Fitting a nanobody to a winged helix domain

A protein surface that mixes charged side chains, greasy patches and exposed backbone poses an awkward chemical problem. A binder has to cover the nonpolar parts while finding partners for any polar groups it takes away from water. The surface in this case belonged to an ArnR1-like winged helix-turn-helix domain-containing protein from a Thermoprotei archaeon, and the binder was a nanobody.

The target sequence: MKKRSAYDIYADVLKVVKALGYASITKISYGAELPVDRAKKAVNVLLRAGLLEKRVKGGRVFYTVTGRGLEYLEIYFKLKEYLKNVEKSTSNQY

The starting nanobody: QVQLVESGGGLVQAGGSLRLSCAASGRTSSIYAMAWFRQAPGKEREFVAAVGRFGIAVYADSVKGRFTISRDNAKNTVFLQMNSLKPEDTAVYYCAANVNPGSVRYPDGYDYWGQGTQVTVSS

Modelled complex:
């Protein structure tokens, strides 16, 4: 089973919120495949970093992606793209 | 200290296409996201699309598959390509930009706004 780094977890949370437009902790937990307590911890990091923003409507709490959060995803995807070909090329050498 | 100027609005028949442009000037290096919102008479301003600094885009459900937002950082310009236009797309379209981390789908997430450009889609 492949373990996720903290940076992978942050990207997964941001992808879920971006795709939904706005998301509760429950939807983030489900979509990012995290227990609720770990989803809350990741969201708190992202809030402090300004990658997510908390909103309240009708007494319900939800989260939305910021422009800085979009930038995180852009950098994250580009980094993953650079390493993708190295993994394929290394296996072909032997 | 960012100024935004929209252009490219006009009258177009249903099913047609139109391309909006928004040129940013001033201290543009601080911009995180740029976006398009629209407002029809008697309605609230609604989110259309937003794009991050390096091109990741988000869209309102009502325009997905028909509209494409893109950004040319060298020209400090954001574009909205609008295809398969419907009379319901008739509105004043506003360009917006933020320099603080704010929600990209909400008007209060943006610090600077253009004056708007009218798009009218006839049936």
């Amino acid at each position: 089973m492949k373990k996720r780094s903290a940076y992978d977890i942050y990207a997964d949370v941001l992808k879920v919120v971006k795709a939904l437009g706005y998301a509760s902790i429950t939807k983030i937990s489900y979509g990012a495949e995290l227990p609720v307590d770990r989803a809350k911890k990741a969201v708190n990091v992202l809030l402090r970093a300004g990658l997510l923003e908390k909103r309240v409507k009708g007494g319900r709490v939800f989260y939305t992606v910021t422009g800085r959060g979009l930038e995180y995803l852009e950098i994250y995807f580009k980094l993953k793209e650079y390493l993708k070909n190295v993994e394929k090329s290394t296996s072909n050498q032997y | 200290q960012v100024q935004l100027v929209e252009s490219g609005g006009g009258l177009v028949q249903a099913g047609g296409s139109l391309r909006l442009s928004c040129a940013a000037s001033g201290r543009t290096s601080s911009i995180y996201a740029m976006a398009w919102f629209r407002q029809a008479p008697g309605k609230e301003r609604e989110f259309v699309a937003a794009v991050g600094r390096f091109g990741i885009a988000v869209y309102a459900d009502s325009v997905k598959g028909r509209f494409t937002i893109s950004r040319d950082n060298a020209k400090n310009t954001v574009f909205l390509q609008m295809n398969s236009l419907k009379p319901e797309d008739t509105a004043v379209y506003y360009c917006a930009a933020n320099v603080n981390p704010g929600s990209v789908r909400y008007p209060d997430g943006y610090d600077y706004w253009g004056q708007g450009t009218q798009v009218t889609v006839s049936s």

Residues are numbered sequentially along each chain, with no antibody numbering scheme. All structures and binding effects described here were predicted by computation, not measured.

In the starting model, the nanobody's CDR2 loop lay against the target's helical residues, including K18, L70, E71 and E74. CDR3 met the target's strand residues E53, R55, T64 and V65, while Y32 of CDR1 rested on the target's G67 and R68. A script chose the swaps, all in the nanobody, and each mutant was compared with the best design up to that point, which I call the reference.

Introduced into the starting design, P101Y produced no net change in predicted binding. The CDR3 proline had leaned on the target's G50 and R68, and tyrosine did the same. Nearby, the binder's Y106 picked up contact and a hydrogen bond with the target's K57, with no evident benefit. The position seemed to have room for a larger ring without rewarding it, and proline stayed.

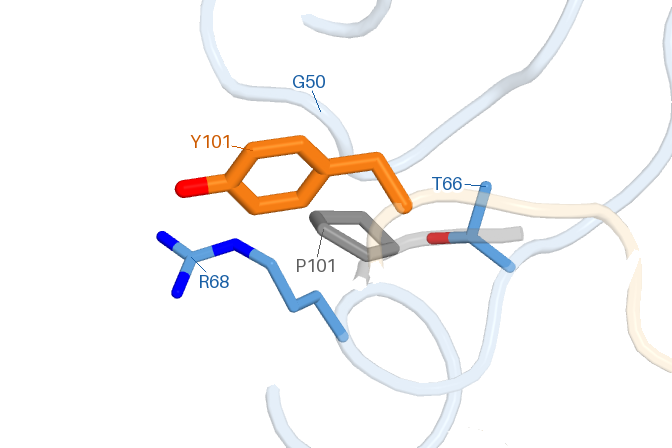
P101Y beside the target's G50, T66 and R68, with the old side chain gray, the new one orange and target residues blue. Only one of the repeated predictions is pictured each time, with dashes for its possible hydrogen bonds; some don't hold up in repeat predictions, and the text doesn't count them.

V51F came out as probably looser than the reference. This CDR2 valine only grazed the target's L70, and phenylalanine made no lasting contact with the target, although the binder's F54 gained one with the target's I75. The contacts do not explain the loss; perhaps the bulky ring disturbed the nanobody's own packing.

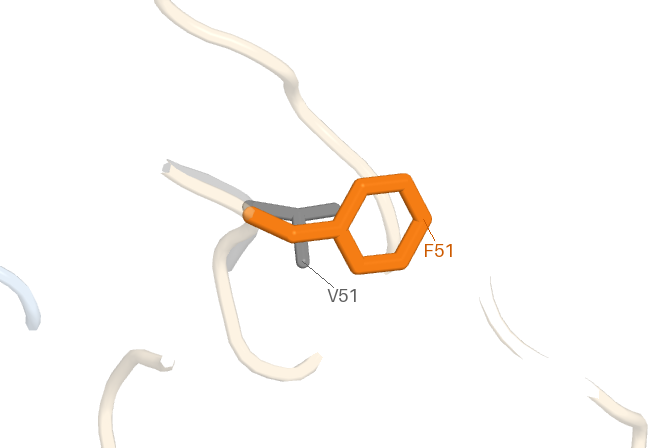
V51F, with no target residue close enough to be drawn.

Predicted binding by the S103I mutant trailed far behind that of the reference. In CDR3, serine had hydrogen-bonded to the target's T64 and, through its backbone, to the target's E53. The mutant could not be placed reliably on the target. Isoleucine has no hydroxyl and adds branched bulk, so it plausibly suited this polar spot in neither chemistry nor size.

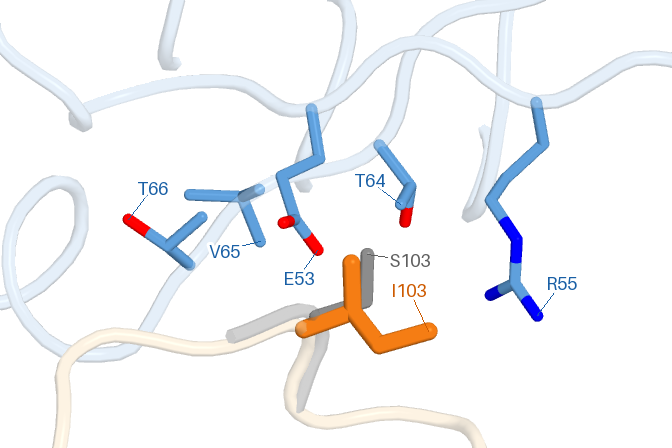
S103I near the target's E53, R55 and T64.

Next door, V104G produced a large loss in computed binding. Valine had made a backbone-to-backbone hydrogen bond with the target's V65 while its side chain nestled against the target's T66 and L70. With glycine, no trustworthy arrangement of the complex emerged. Removing the side chain probably gave up nonpolar contact and loosened the backbone that made the bond.

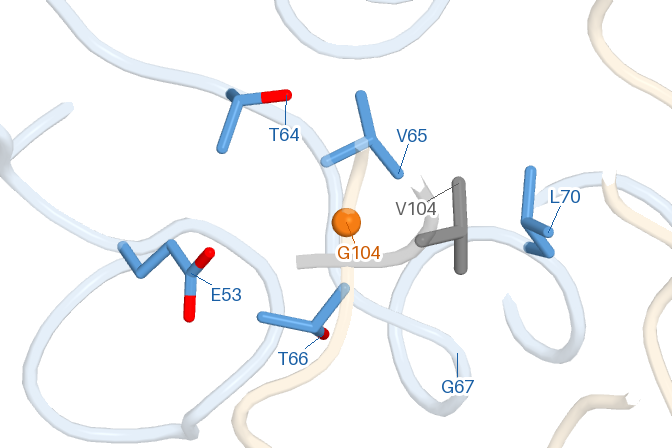
V104G with the target's V65, T66, G67 and L70.

The CDR1 swap Y32W was predicted to be looser than the reference. Tyrosine had covered the target's G67 and R68, whereas tryptophan lay against the target's R68 and E71 and lost touch with G67. The larger ring system may have been unable to settle so close to the target's helix.

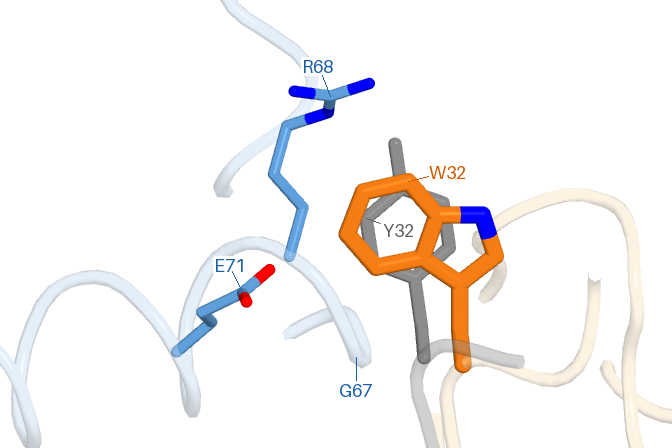
Y32W alongside the target's G67, R68 and E71.

Modelled binding by the V104T mutant fell short of the reference. Threonine has nearly the shape of valine, with a hydroxyl in place of a methyl, yet the model gave no dependable placement for this mutant. As with glycine, valine's nonpolar contact with the target's T66 and L70 may have been what was missing, since a hydroxyl is costly to bury against a leucine.

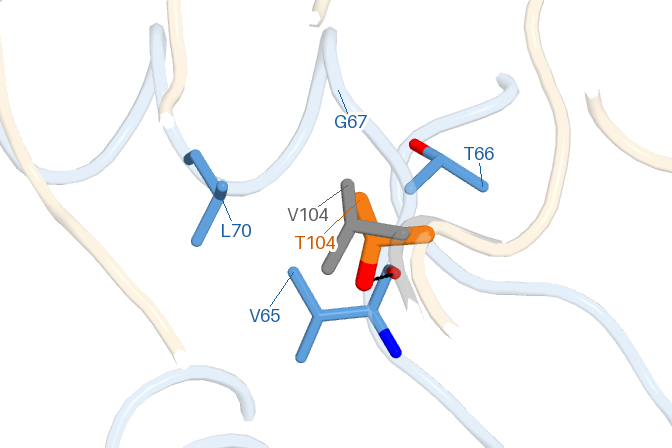
V104T with the target's V65, T66, G67 and L70.

Introduced into the reference, Y32N left predicted binding about where it was. Asparagine kept the contact with the target's G67 and formed hydrogen bonds to the target's E71 and the backbone of R68. The binder's F54 lost its backbone bond to the target's E74, while F54 and I56 gained contacts with the target's I75 and L70, respectively. The gains and losses may have cancelled, and tyrosine was kept.

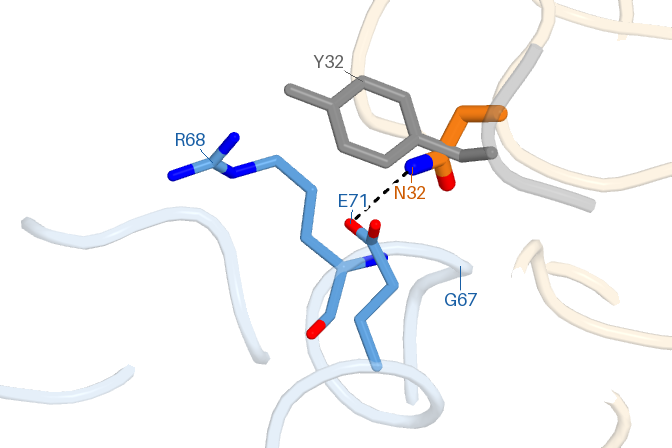
Y32N alongside the target's G67, R68 and E71.

R105I registered as probably tighter than the reference. The CDR3 arginine had touched only the target's G21, with no salt bridge to show for its charge. Isoleucine kept that contact and added the target's Y22 and T64. A compact nonpolar side chain seemed a better match for an aromatic ring and a threonine methyl, and this mutant became the reference.

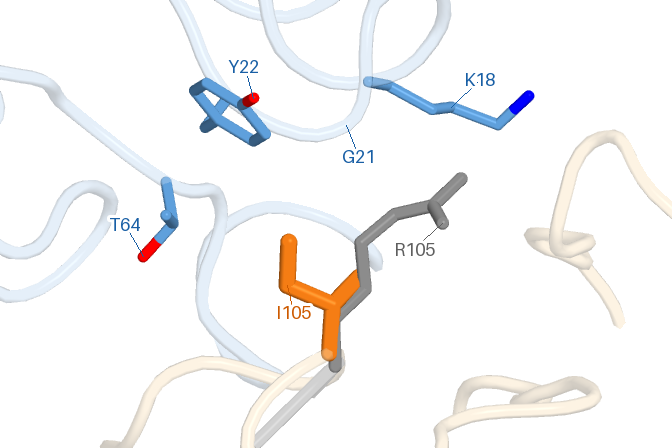
R105I among the target's K18, G21, Y22 and T64.

Predicted binding by the N98Q mutant far surpassed that of the new reference. Asparagine at this CDR3 position had no persistent contact with the target, but glutamine hydrogen-bonded to the backbone of the target's G67. The binder's R53 also settled against its salt-bridge partner, the target's E71. One extra methylene apparently brought the same amide group within reach. Q98 was carried forward together with I105.

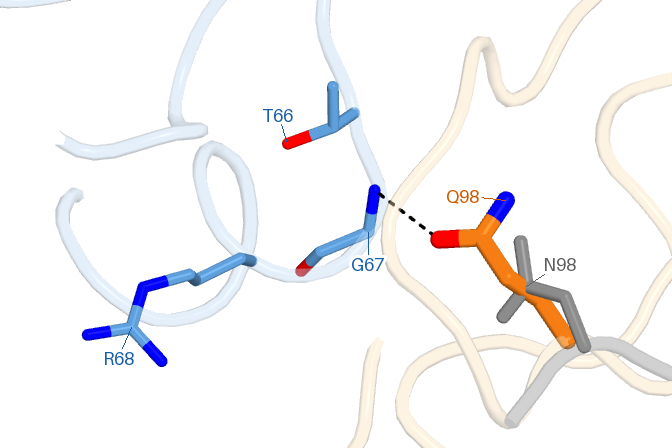
N98Q near the target's T66, G67 and R68.

In that background, G52Y produced a large drop in computed binding. The CDR2 glycine had just brushed the target's L70 and E74, and the tyrosine mutant yielded no credible model of the complex. A glycine with so little contact can look like an empty space to fill, but here it probably allowed the loop to approach the helix closely.

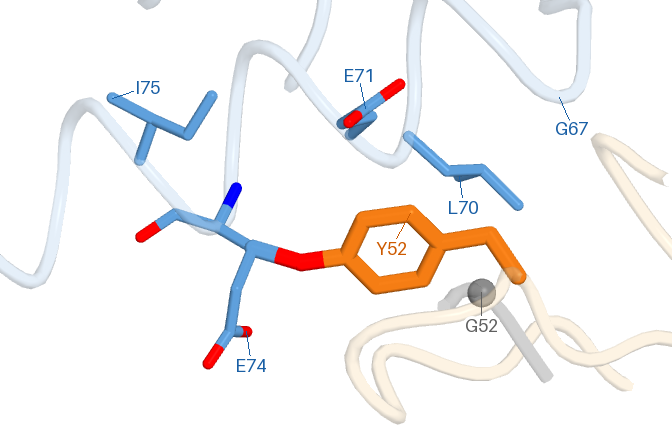
G52Y facing the target's L70, E71, E74 and I75.

A57P was probably indistinguishable from the reference in binding. The CDR2 alanine hydrogen-bonded to the target's K18 through its backbone, and so did proline, which retains the carbonyl that a lysine can bond to. The binder's I105 showed contact with the target's Y22, as it had when first introduced. With little changed, alanine stayed.

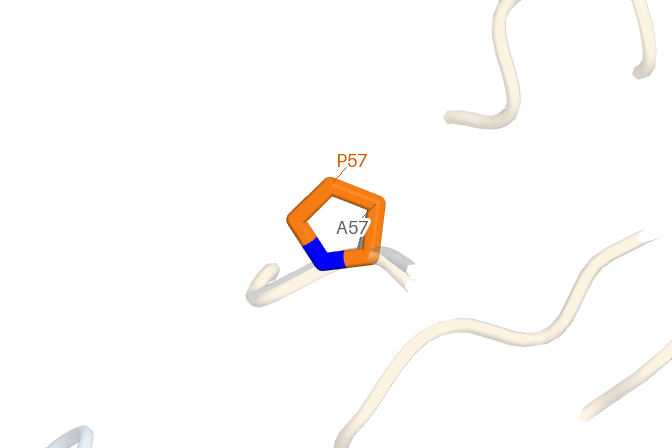
A57P, with no target residue near enough to appear.

Modelled binding by the G102P mutant lagged far behind the reference. The backbone bond from this CDR3 position to the target's G67 survived, and the binder's I105 again touched the target's Y22. The binder's R53 lost its close packing against the target's E71, which hardly explains so large an effect. Proline may have strained a loop shape that glycine adopts easily.

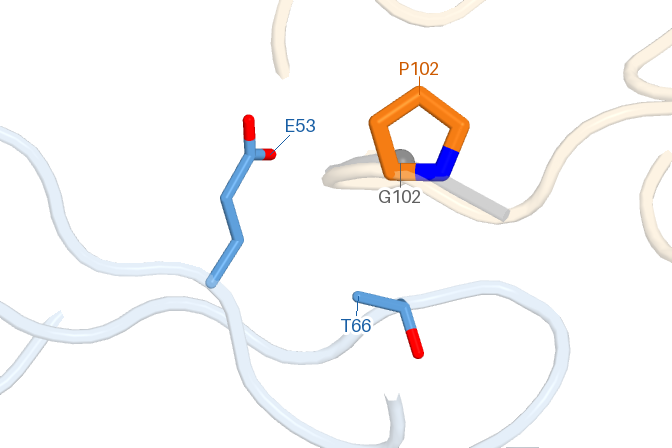
G102P near the target's E53 and T66.

Introduced into the reference, V104M produced a loss in predicted binding. Methionine preserved the backbone bond to the target's V65 and the contacts with T66 and L70, and also reached the target's G67. In CDR2, however, V58 lost the target's L70, and I56 traded the target's L73 for L70. The longer chain may have crowded its neighbors. Together with glycine and threonine, this suggested a pocket that favors both valine's size and its nonpolar character.

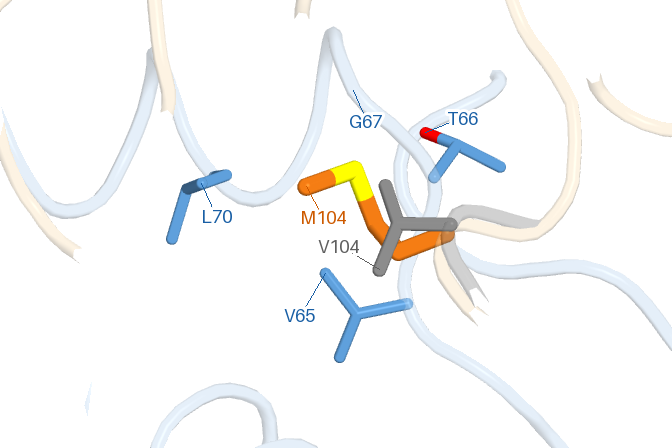
V104M with the target's V65, T66, G67 and L70.

I56D came out as probably no tighter or looser than the reference. The CDR2 isoleucine had lain against the target's K18, L73, E74 and F77. Aspartate gave up L73 and F77 and formed a salt bridge with K18, keeping the backbone bond to E74 but putting a negative charge beside that glutamate. The binder's A57 lost its bond to K18, and its F54 gained contact with the target's I75. The salt bridge seemed only to repay these costs, so the swap was not kept.

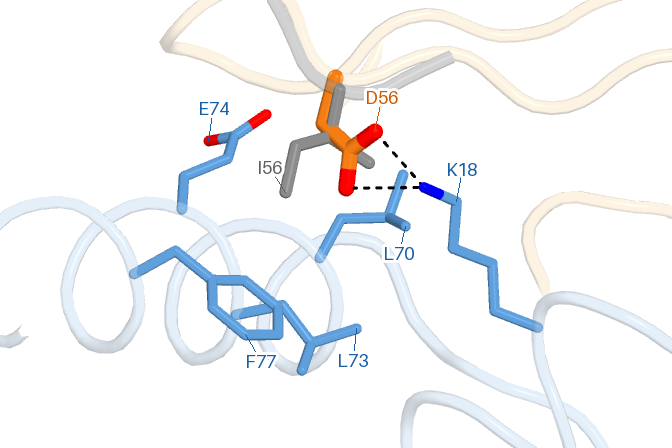
I56D among the target's K18, L73, E74 and F77.

Predicted binding by the Y32S mutant resembled that of the reference. Tyrosine by now also hydrogen-bonded to the target's R68, whereas serine touched only the target's G67. The binder's G102 lost its backbone bond to G67, and its F54 again reached the target's I75. Tyrosine stayed, though its ring looked dispensable: both small replacements had kept G67 and held level, while tryptophan had done neither.

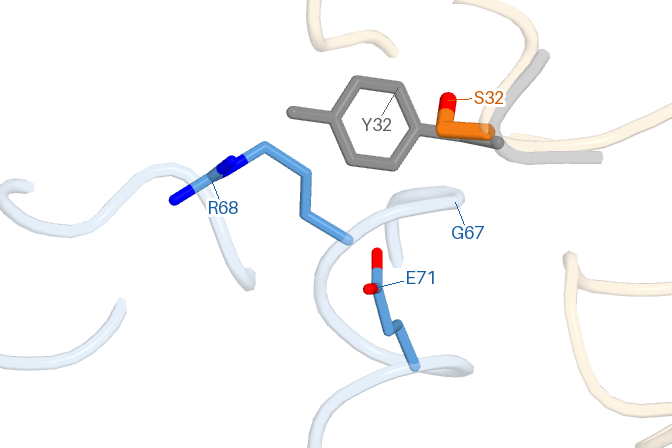
Y32S alongside the target's G67, R68 and E71.

Introduced into the reference, I56L produced a gain in computed binding. Leucine touched the same target residues as isoleucine, K18, L73, E74 and F77, and kept the backbone bond to E74. The contacts therefore do not explain the gain, though moving the branch point outward may have improved the fit. Unlike aspartate, leucine kept the nonpolar patch covered. This mutant became the reference.

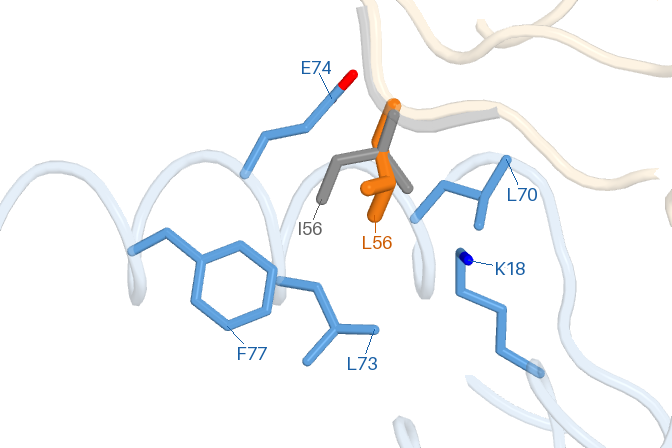
I56L among the target's K18, L73, E74 and F77.

D108E was probably on a par with the reference in binding. Aspartate and glutamate at this CDR3 position both formed a salt bridge with the target's R55. A flexible arginine can presumably meet a carboxylate at either length, and aspartate was retained.

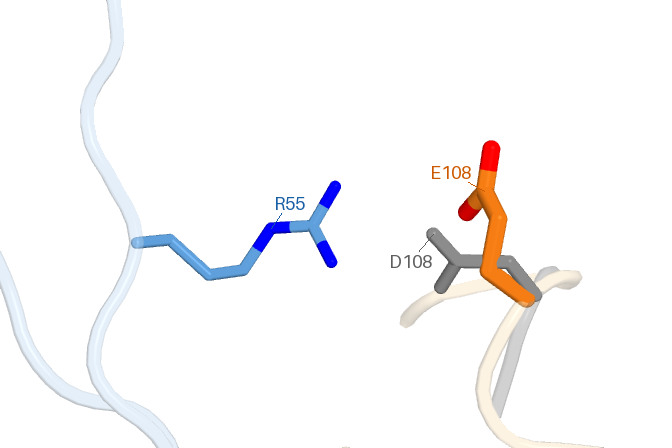
D108E beside the target's R55.

Predicted binding by the Q98T mutant trailed the reference by a wide margin. Glutamine's hydrogen bond to the backbone of the target's G67 disappeared, and threonine found no regular partner on the target. Like the original asparagine, it was polar but apparently too short, which supported reach as the explanation for glutamine's advantage.

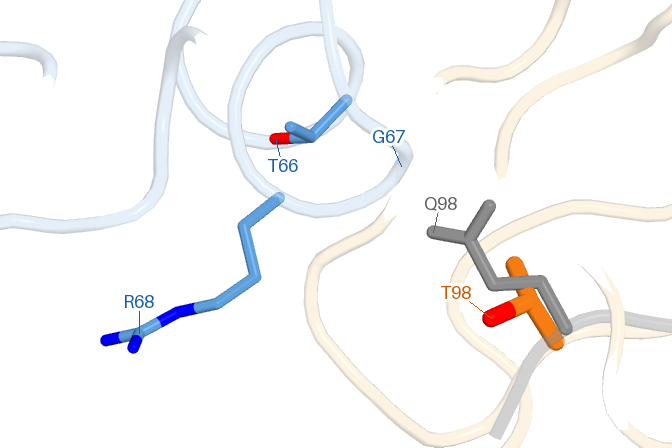
Q98T near the target's T66, G67 and R68.

The best design overall carried I56L, N98Q and R105I. It had a confidently modelled interface and was predicted to bind far better than the starting nanobody.

Its sequence: QVQLVESGGGLVQAGGSLRLSCAASGRTSSIYAMAWFRQAPGKEREFVAAVGRFGLAVYADSVKGRFTISRDNAKNTVFLQMNSLKPEDTAVYYCAAQVNPGSVIYPDGYDYWGQGTQVTVSS

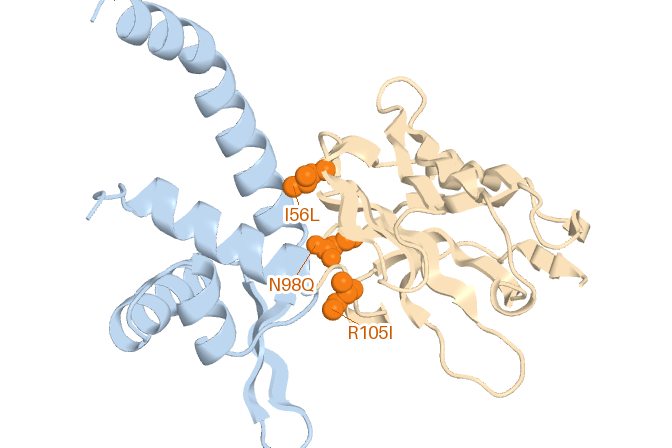
The whole final complex, with the target pale blue, the binder pale orange and the side chains that differ from the start as orange spheres.

For this target, the predictions favor a CDR3 fitted closely to the stretch from the target's T64 to G67. In the binder, that means glutamine at 98 to reach the target's backbone, glycine at 102, a small hydrogen-bonding serine at 103, valine at 104 against the target's T66 and L70, and nonpolar isoleucine at 105 beside the target's Y22. In CDR2 they favor glycine at 52 and leucine at 56, over the target's L73 and F77.

The models also retain CDR2 backbone bonds to the target's K18 and E74, a salt bridge from the binder's R53 to the target's E71, and another from either acid at binder position 108 to the target's R55, though the need for these was not tested in isolation. Binder positions 57 and 101 tolerated the swaps tried, and 32 accepted small polar residues. The predictions argue against added bulk at 32, 51, 52 and 103, proline at 102, a short side chain at 98, and a smaller, longer or more polar replacement for valine at 104.